Target, a phage protein from Paenibacillus (possibly a single domain of it): MGKLTDLDEAIFDYEGEHGRIPEKVIVSIKYFNELIKDPKARQAVILSHDGSLTIMGIPCEKKPKQTEDYIFE

Starting binder, a 126-residue nanobody: QVQLVESGGGLVQAGGSLRLSCAASGNIGSRYIEGWYRQTPGSQRELVATIIIKNGNYAGNTNYVDSVKGRFTISGDNAKNTVYLQMSSLKPEDTAVYYCNLRFRPPFSVYEYDYWGQGTQVTVSS

Folding the sequences together gives this model.
């Protein structure tokens, strides 16, 4: 749960800084794979049949070459 | 459930100062964002400043639109559930209705509760 909690707090901080929630969350493959090992964190992740991915309701992309755990847009 | 009451607006000469207050009542939780927005007729509300509250404390994490940096300061008083906007070096361009805003999003939720005050007029004469 620590990884989902960290992301949730980062989204909150982003909203305080920008006045809006992120339009997109871009995650590393490593971060995403570690996140989904926790069943509670998987409940916050939705993969739709069309291949679209959200986390906590925010559009999410996985980026193979990204070194940061997550980046917001 | 949450009420926000602004005060402190008025007419002031350019170069002058005003302090706006936003008193919050109701049960909001321990993590939320308060801010000030302003609006002129025919335009959308513009963000002016935000302050983050965590664990019931004003954490000092603040943000400002570029046009007010160095002139405006947002701060809070936990004991009074009140957020302030100290405005200094006021310019005619700062003339607007100023609105207090409080945003609360439960942890891990996509749903956000959004509360606004009635607004207070700030008029800066040249």
């Amino acid at each position: 749960m620590g990884k989902l909690t960290d992301l949730d707090e980062a989204i909150f901080d982003y909203e305080g800084e920008h006045g809006r929630i992120p339009e997109k969350v871009i995650v590393s493959i490593k971060y995403f794979n570690e996140l989904i090992k926790d069943p509670k964190a998987r409940q916050a992740v939705i993969l739709s049949h069309d291949g679209s991915l959200t986390i906590m309701g925010i559009p999410c992309e996985k980026k193979p070459k990204q070194t940061e755990d997550y980046i917001f847009e | 459930q949450v009420q926000l009451v602004e005060s402190g607006g008025g007419l002031v000469q350019a170069g002058g100062s005003l302090r706006l207050s936003c008193a919050a009542s109701g049960n909001i939780g321990s993590r939320y964002i308060e801010g000030w927005y302003r609006q002129t007729p025919g335009s959308q509300r513009e963000l002016v400043a935000t302050i983050i509250i965590k664990n019931g404390n004003y954490a000092g994490n603040t943000n400002y639109v570029d046009s007010v940096k160095g002139r405006f300061t947002i701060s809070g008083d936990n004991a009074k559930n009140t957020v302030y906007l100290q405005m200094s070096s006021l310019k005619p361009e700062d003339t607007a209705v100023y609105y207090c805003n409080l945003r609360f999003r439960p942890p891990f939720s996509v749903y956000e509760y959004d509360y606004w005050g009635q607004g207070t007029q700030v008029t800066v004469s040249s």

The site centres on a helical stretch of the target where acidic D8, E9, D13, E15 and E17 surround F12 and G16. It extends to loop residues G19 to I21, M56 and G57, and to nearby Q43, A44 and I46. The nanobody's CDR1 and CDR2 loops start out over the target's F12, while CDR3 reaches from L4 to G57.

Residues are numbered sequentially along each chain, not by an antibody scheme, and all mutations are in the binder. Every structure and outcome here is a model's prediction, not an experimental result.

## Mutant 1: I53V/R105W

With I53V/R105W, would the binder be expected to hold the target more firmly?

Prediction: No, less firmly, and the mutant has no reliable docked position. I53 in CDR2 only grazes the target's F12, whereas R105 in CDR3 forms a salt bridge with the target's D8. Tryptophan cannot supply that charge, a plausible cause, though the two mutations are not separated.

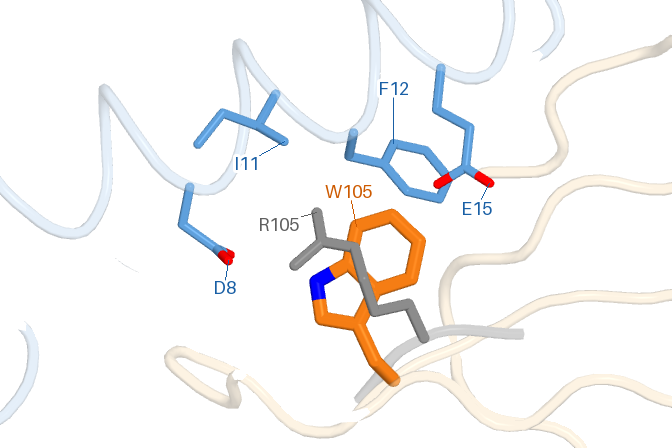
R105W near target D8, I11, F12 and E15, with the old side chain gray, the new one orange and target residues blue. Each close-up shows one of several predicted models, with close polar atoms joined by dashes; the text counts only contacts that most of the models share.

## Mutant 2: Y32F/T50D/P107V

Is Y32F/T50D/P107V predicted to bind more strongly than the starting design?

Prediction: No, it appears weaker, and its placement is uncertain. Y32 in CDR1 and P107 in CDR3 merely brush target F12 and D8, respectively. T50 in CDR2 hydrogen-bonds to the backbone of target G16. Aspartate there may lose that bond while bringing negative charge to an acidic surface, but any of the three mutations could contribute.

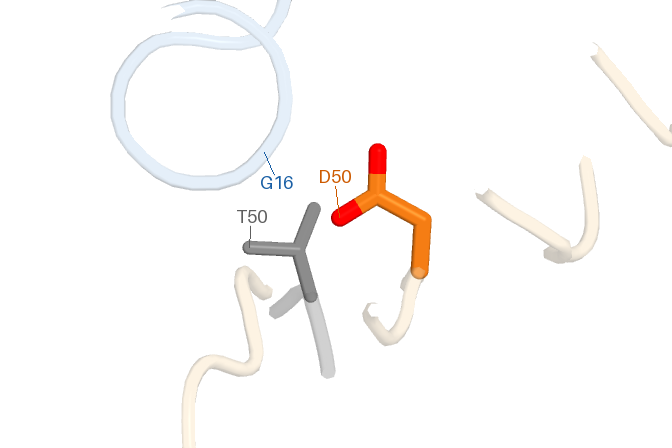
T50D beside target G16.

## Mutant 3: I33R/K54Y

Will I33R/K54Y let the modelled binder engage the target more strongly?

Prediction: No, less strongly, with no dependable complex emerging. I33 in CDR1 rests on target F12, E15 and G16, and K54 in CDR2 pairs with target E9 and D13 while lying against F12. Arginine may fit poorly in the isoleucine's place, and tyrosine gives up the lysine's charge. The starting design remains the best so far.

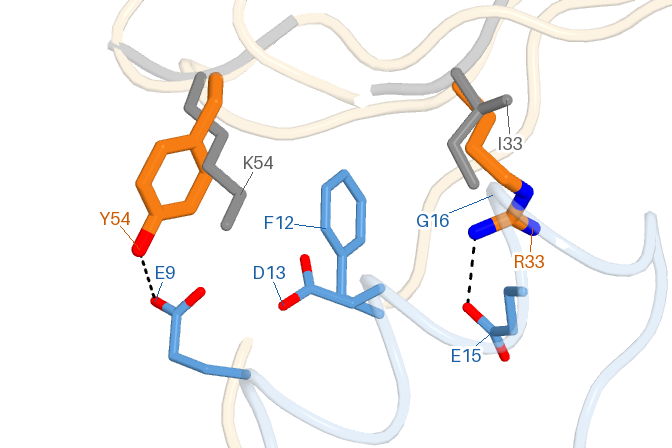
I33R/K54Y with target E9, F12, D13, E15 and G16.

## Mutant 4: I52N/K54R

Consider I52N/K54R. Does it raise, lower or preserve predicted binding?

Prediction: It raises it greatly, and this becomes the best design so far. In CDR2, I52 lies against target F12 and G16; N52 keeps the F12 contact and adds a hydrogen bond to its backbone. R54 retains the lysine's salt bridges to target E9 and D13 and its contact with F12.

Elsewhere, binder R105 gains a bond to the target's D8 backbone and packs against I11 and E15, while binder N63 loses its bond to target E17 and binder V110 leaves target M56. The new backbone bonds may explain the gain, but credit belongs to the pair.

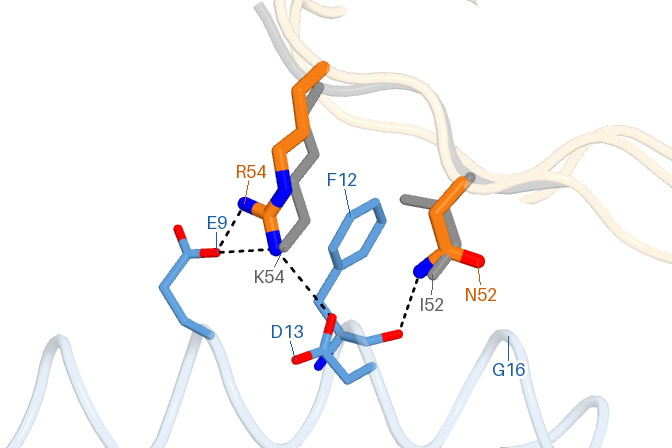
I52N/K54R with target E9, F12, D13 and G16.

## Mutant 5: Y32F/R54L

Would swapping the best design so far for its Y32F/R54L mutant improve the predicted hit?

Prediction: No, it is a large setback. Position 32 skims target F12 with either ring. L54 still lies against F12 but cannot form arginine's salt bridges to target E9 and D13. Binder R31 also loses its pairing with target E9, and binder N52 its backbone bond. Like the mutant containing K54Y, this suggests that position 54 needs a positive charge.

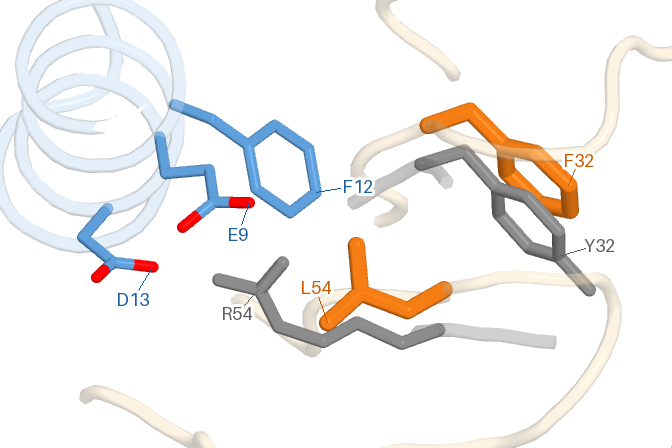
Y32F/R54L with target E9, F12 and D13.

## Mutant 6: R105P

Is complex formation predicted to be favoured or disfavoured by R105P?

Prediction: Strongly disfavoured, leaving no trustworthy binding arrangement. R105 pairs with target D8 and E15, bonds to the D8 backbone and lies along I11 and E15. Proline offers neither the charge nor the reach, and may also distort CDR3. This single mutation supports what the mutant containing R105W hinted at: arginine suits this position.

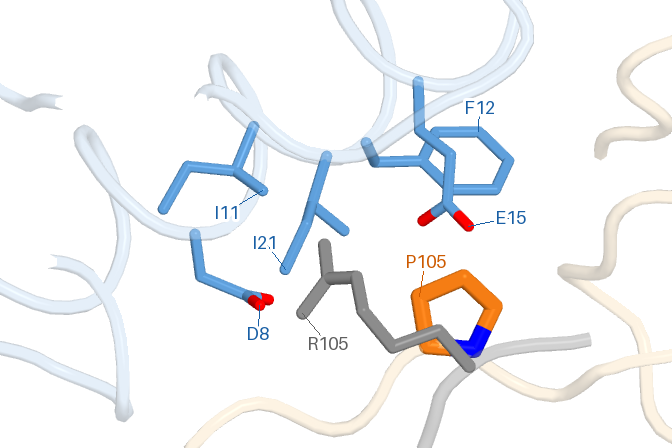
R105P near target D8, I11, F12, E15 and I21.

## Mutant 7: P107R

With P107R, would the binder be expected to grip the target more firmly?

Prediction: Yes, more firmly, so R107 joins N52 and R54 in the best design so far. The proline in CDR3 scarcely reaches target D8, whereas arginine forms a salt bridge with target E9. A long, positive side chain seems to put an underused position to work on the acidic helix.

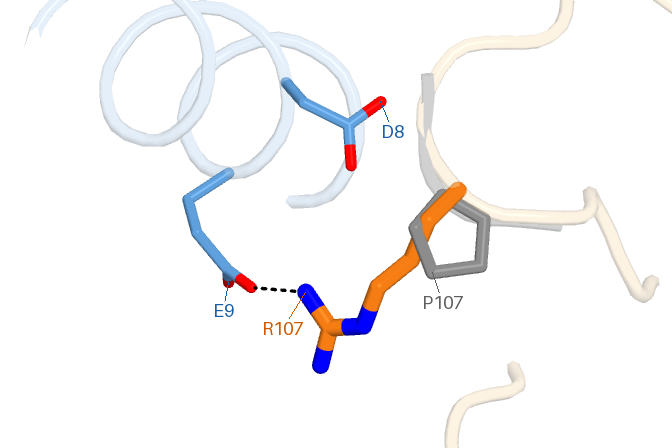
P107R beside target D8 and E9.

## Mutant 8: R31M/F108L

Is R31M/F108L predicted to bind the target more strongly?

Prediction: No, it appears far weaker and cannot be docked convincingly. R31 in CDR1 pairs with target D8 and E9 and leans on F12. F108 in CDR3 covers target L4, T5, D8 and M56, and its backbone bonds to D8. Methionine removes a charge and leucine a broad aromatic surface; either loss, or both, could be responsible.

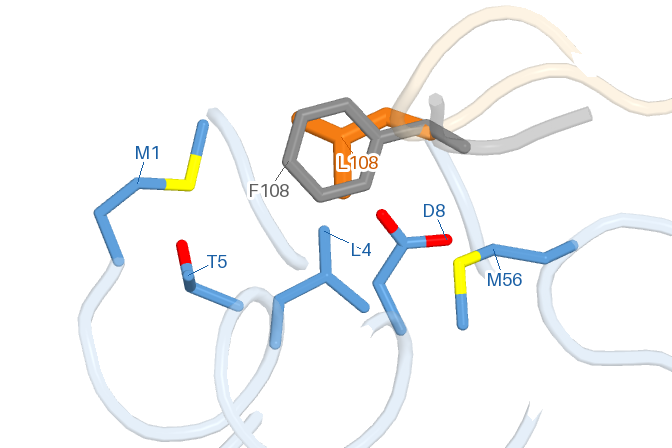
F108L among target M1, L4, T5, D8 and M56.

## Mutant 9: R107Y/E112D

Will R107Y/E112D let the binder engage the target more strongly in the model?

Prediction: No, less strongly. Y107 only brushes target D8 and E9, giving up arginine's salt bridge. E112 in CDR3 touches target I21 but sits near the like-charged E15; the shorter D112 makes no lasting contact. Binder R103 gains a salt bridge to target E15, but binder R105 loses its hold on target D8 and I11. The lost pairings with D8 and E9 probably outweigh any relief from repulsion.

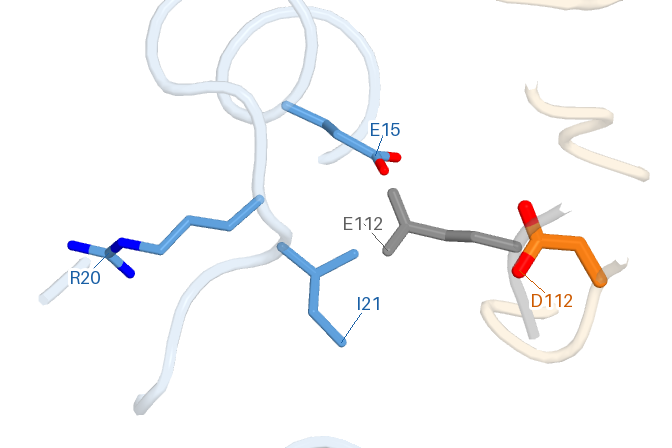
E112D near target E15, R20 and I21.

## Mutant 10: N52S

Consider N52S. Is it expected to raise, lower or preserve binding?

Prediction: It lowers it. Serine still touches target F12 but lacks asparagine's bond to its backbone, perhaps because it is too short. Binder T50 also loses its bond to target G16, and new contacts with target E15, H18 and G19 apparently do not compensate. Since isoleucine lacks the F12 bond too, asparagine's combination of reach and polarity seems to matter.

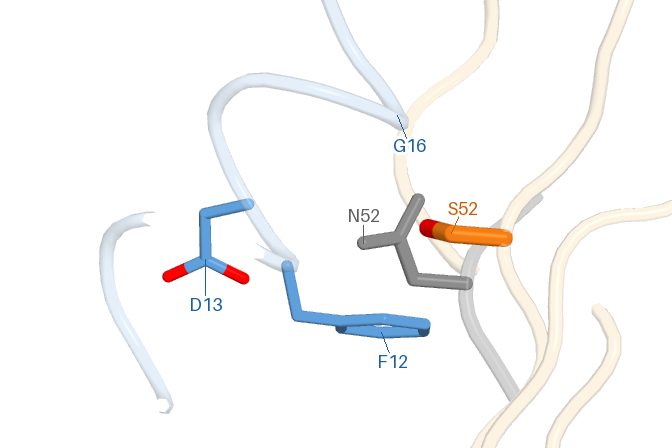
N52S with target F12, D13 and G16.

## Mutant 11: R31G/R103Q

Would moving to R31G/R103Q improve predicted binding over the best design so far?

Prediction: No, it is a major setback, with no credible placement on the target. Glycine removes the side chain through which R31 meets target D8, E9 and F12. R103 in CDR3 bonds to the backbone of target G19, which the shorter, neutral glutamine may not reach. Losing two positive charges plausibly hurts on this acidic face, though their shares are unknown.

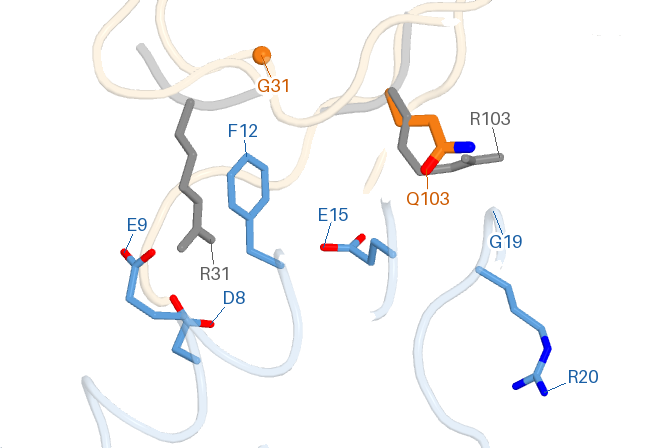
R31G/R103Q laid onto the earlier design's pose, with target D8, E9, F12, E15, G19 and R20.

## Mutant 12: I53K/R103G/R107S

Does the model favour or disfavour complex formation with I53K/R103G/R107S?

Prediction: It heavily disfavours it, and the binder's position is unresolved. Glycine cannot reproduce R103's bond to target G19, nor serine R107's salt bridge to target E9. The new lysine replaces a residue that hardly meets target F12. Positive charge there does not rescue the mutant, which suggests that placement matters.

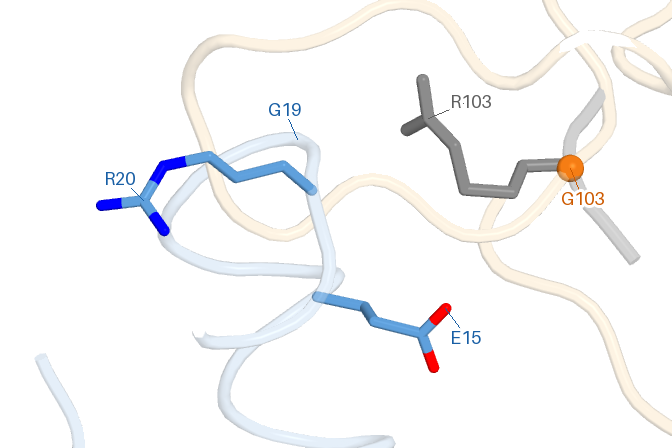
R103G laid onto the earlier design's pose, near target E15, G19 and R20.

## Mutant 13: E34I/V110N/E112R

With E34I/V110N/E112R, would the modelled binder hold on more firmly?

Prediction: Yes, more firmly, and all three mutations enter the best design so far. In CDR3, V110 packs against target I21, G57 and I58; N110 instead bonds to the backbones of Q43, M56 and G57 and rests on I46 and M56. R112 turns a likely repulsion from target E15 into a salt bridge, keeps the I21 contact and bonds to the M56 backbone.

Framework residues Y37 and L47 now meet target G19, while binder R105 trades target I11 and E15 packing for M56. Position 34 in CDR1 has no persistent target contact before or after. The CDR3 changes are the likelier contributors, but none is tested alone.

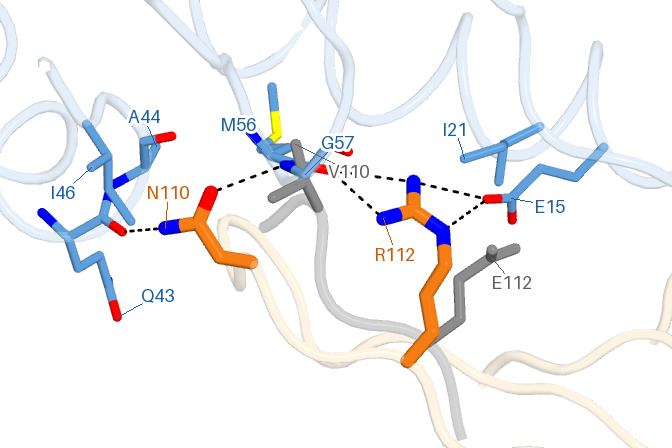
V110N/E112R with target E15, I21, Q43, A44, I46, M56 and G57, the old binder laid onto the new pose.

## Mutant 14: R31N/N110T

Is R31N/N110T predicted to bind more strongly?

Prediction: No, it appears weaker. N31 still touches target F12 but forfeits the salt bridges to D8 and E9, and binder R54 loses its pairing with E9 too. T110 rests on target A44 and M56 without asparagine's backbone bonds. Both positions keep some packing while shedding polar interactions, which probably explains the decline.

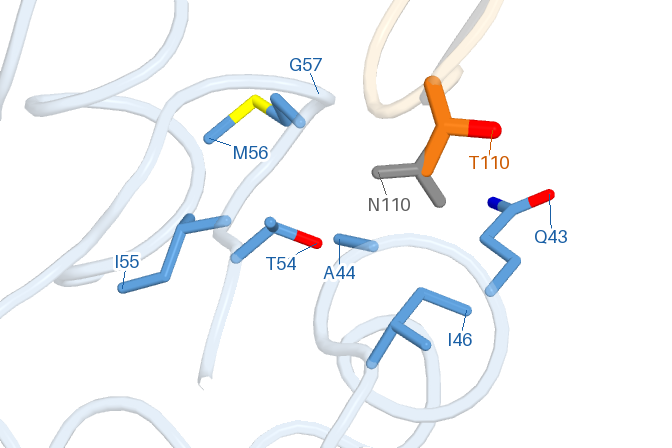
N110T among target Q43, A44, I46, T54, I55, M56 and G57.

## Mutant 15: R31Y/Y32H

Will R31Y/Y32H let the binder engage the target more strongly, as computed?

Prediction: No, less strongly. H32, like the tyrosine it replaces, only grazes target F12. Y31 packs against F12 but has no charge to offer target D8 and E9. Every mutant that replaces R31 fares worse, which points to a need for its charge, although each carries a second mutation.

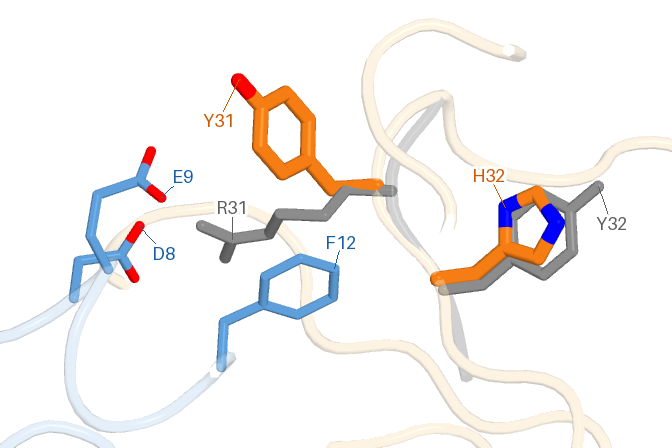
R31Y/Y32H with target D8, E9 and F12.

## Mutant 16: S109Y

Consider S109Y. Does it raise, lower or preserve expected binding?

Prediction: It lowers it. S109 in CDR3 lightly touches target M56, while tyrosine packs against target Q43. The contacts do not explain the drop.

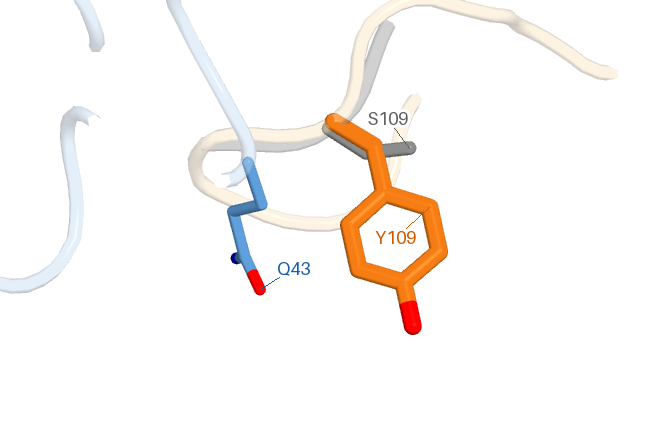
S109Y beside target Q43.

## The best design overall

Mutant 13 is the overall best, carrying E34I/I52N/K54R/P107R/V110N/E112R. It is predicted to bind far better than the starting design, and its interface is modelled with confidence.

Its sequence: QVQLVESGGGLVQAGGSLRLSCAASGNIGSRYIIGWYRQTPGSQRELVATINIRNGNYAGNTNYVDSVKGRFTISGDNAKNTVYLQMSSLKPEDTAVYYCNLRFRPRFSNYRYDYWGQGTQVTVSS

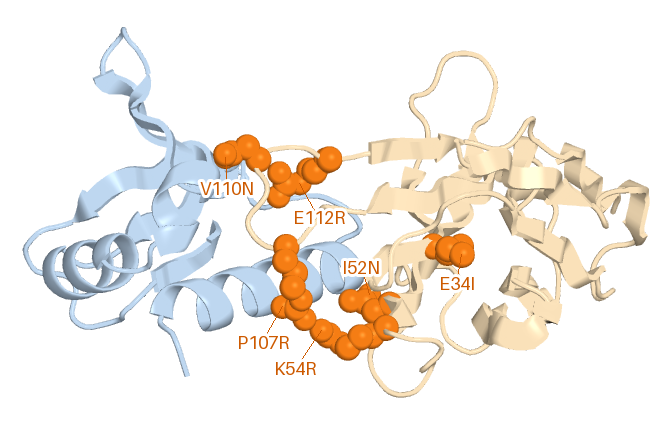
The final complex, with the target pale blue, the binder pale orange and side chains that differ from the start as orange spheres.

## What the target wants

The predictions favour long, positive side chains facing the target's acidic helix: binder R31 and R107 at D8 and E9, R54 at E9, R105 at D8, and R112 at E15. Single mutations support this most directly at binder positions 105 and 107.

They also favour side chains able to hydrogen-bond to the target's backbone: binder N52 at F12, T50 at G16, R103 and Y37 at G19, and N110 at Q43, M56 and G57. Hydrophobic packing completes the interface, with binder I33 on target F12 and the ring of binder F108 against target L4, T5, D8, K40 and Q43.

The predictions argue against neutralizing these arginines, replacing N52 or N110 with smaller hydroxyl side chains, or putting tyrosine at 109. More tentatively, they discourage acidic residues at binder positions 50 and 112, close to the target's own negative charges.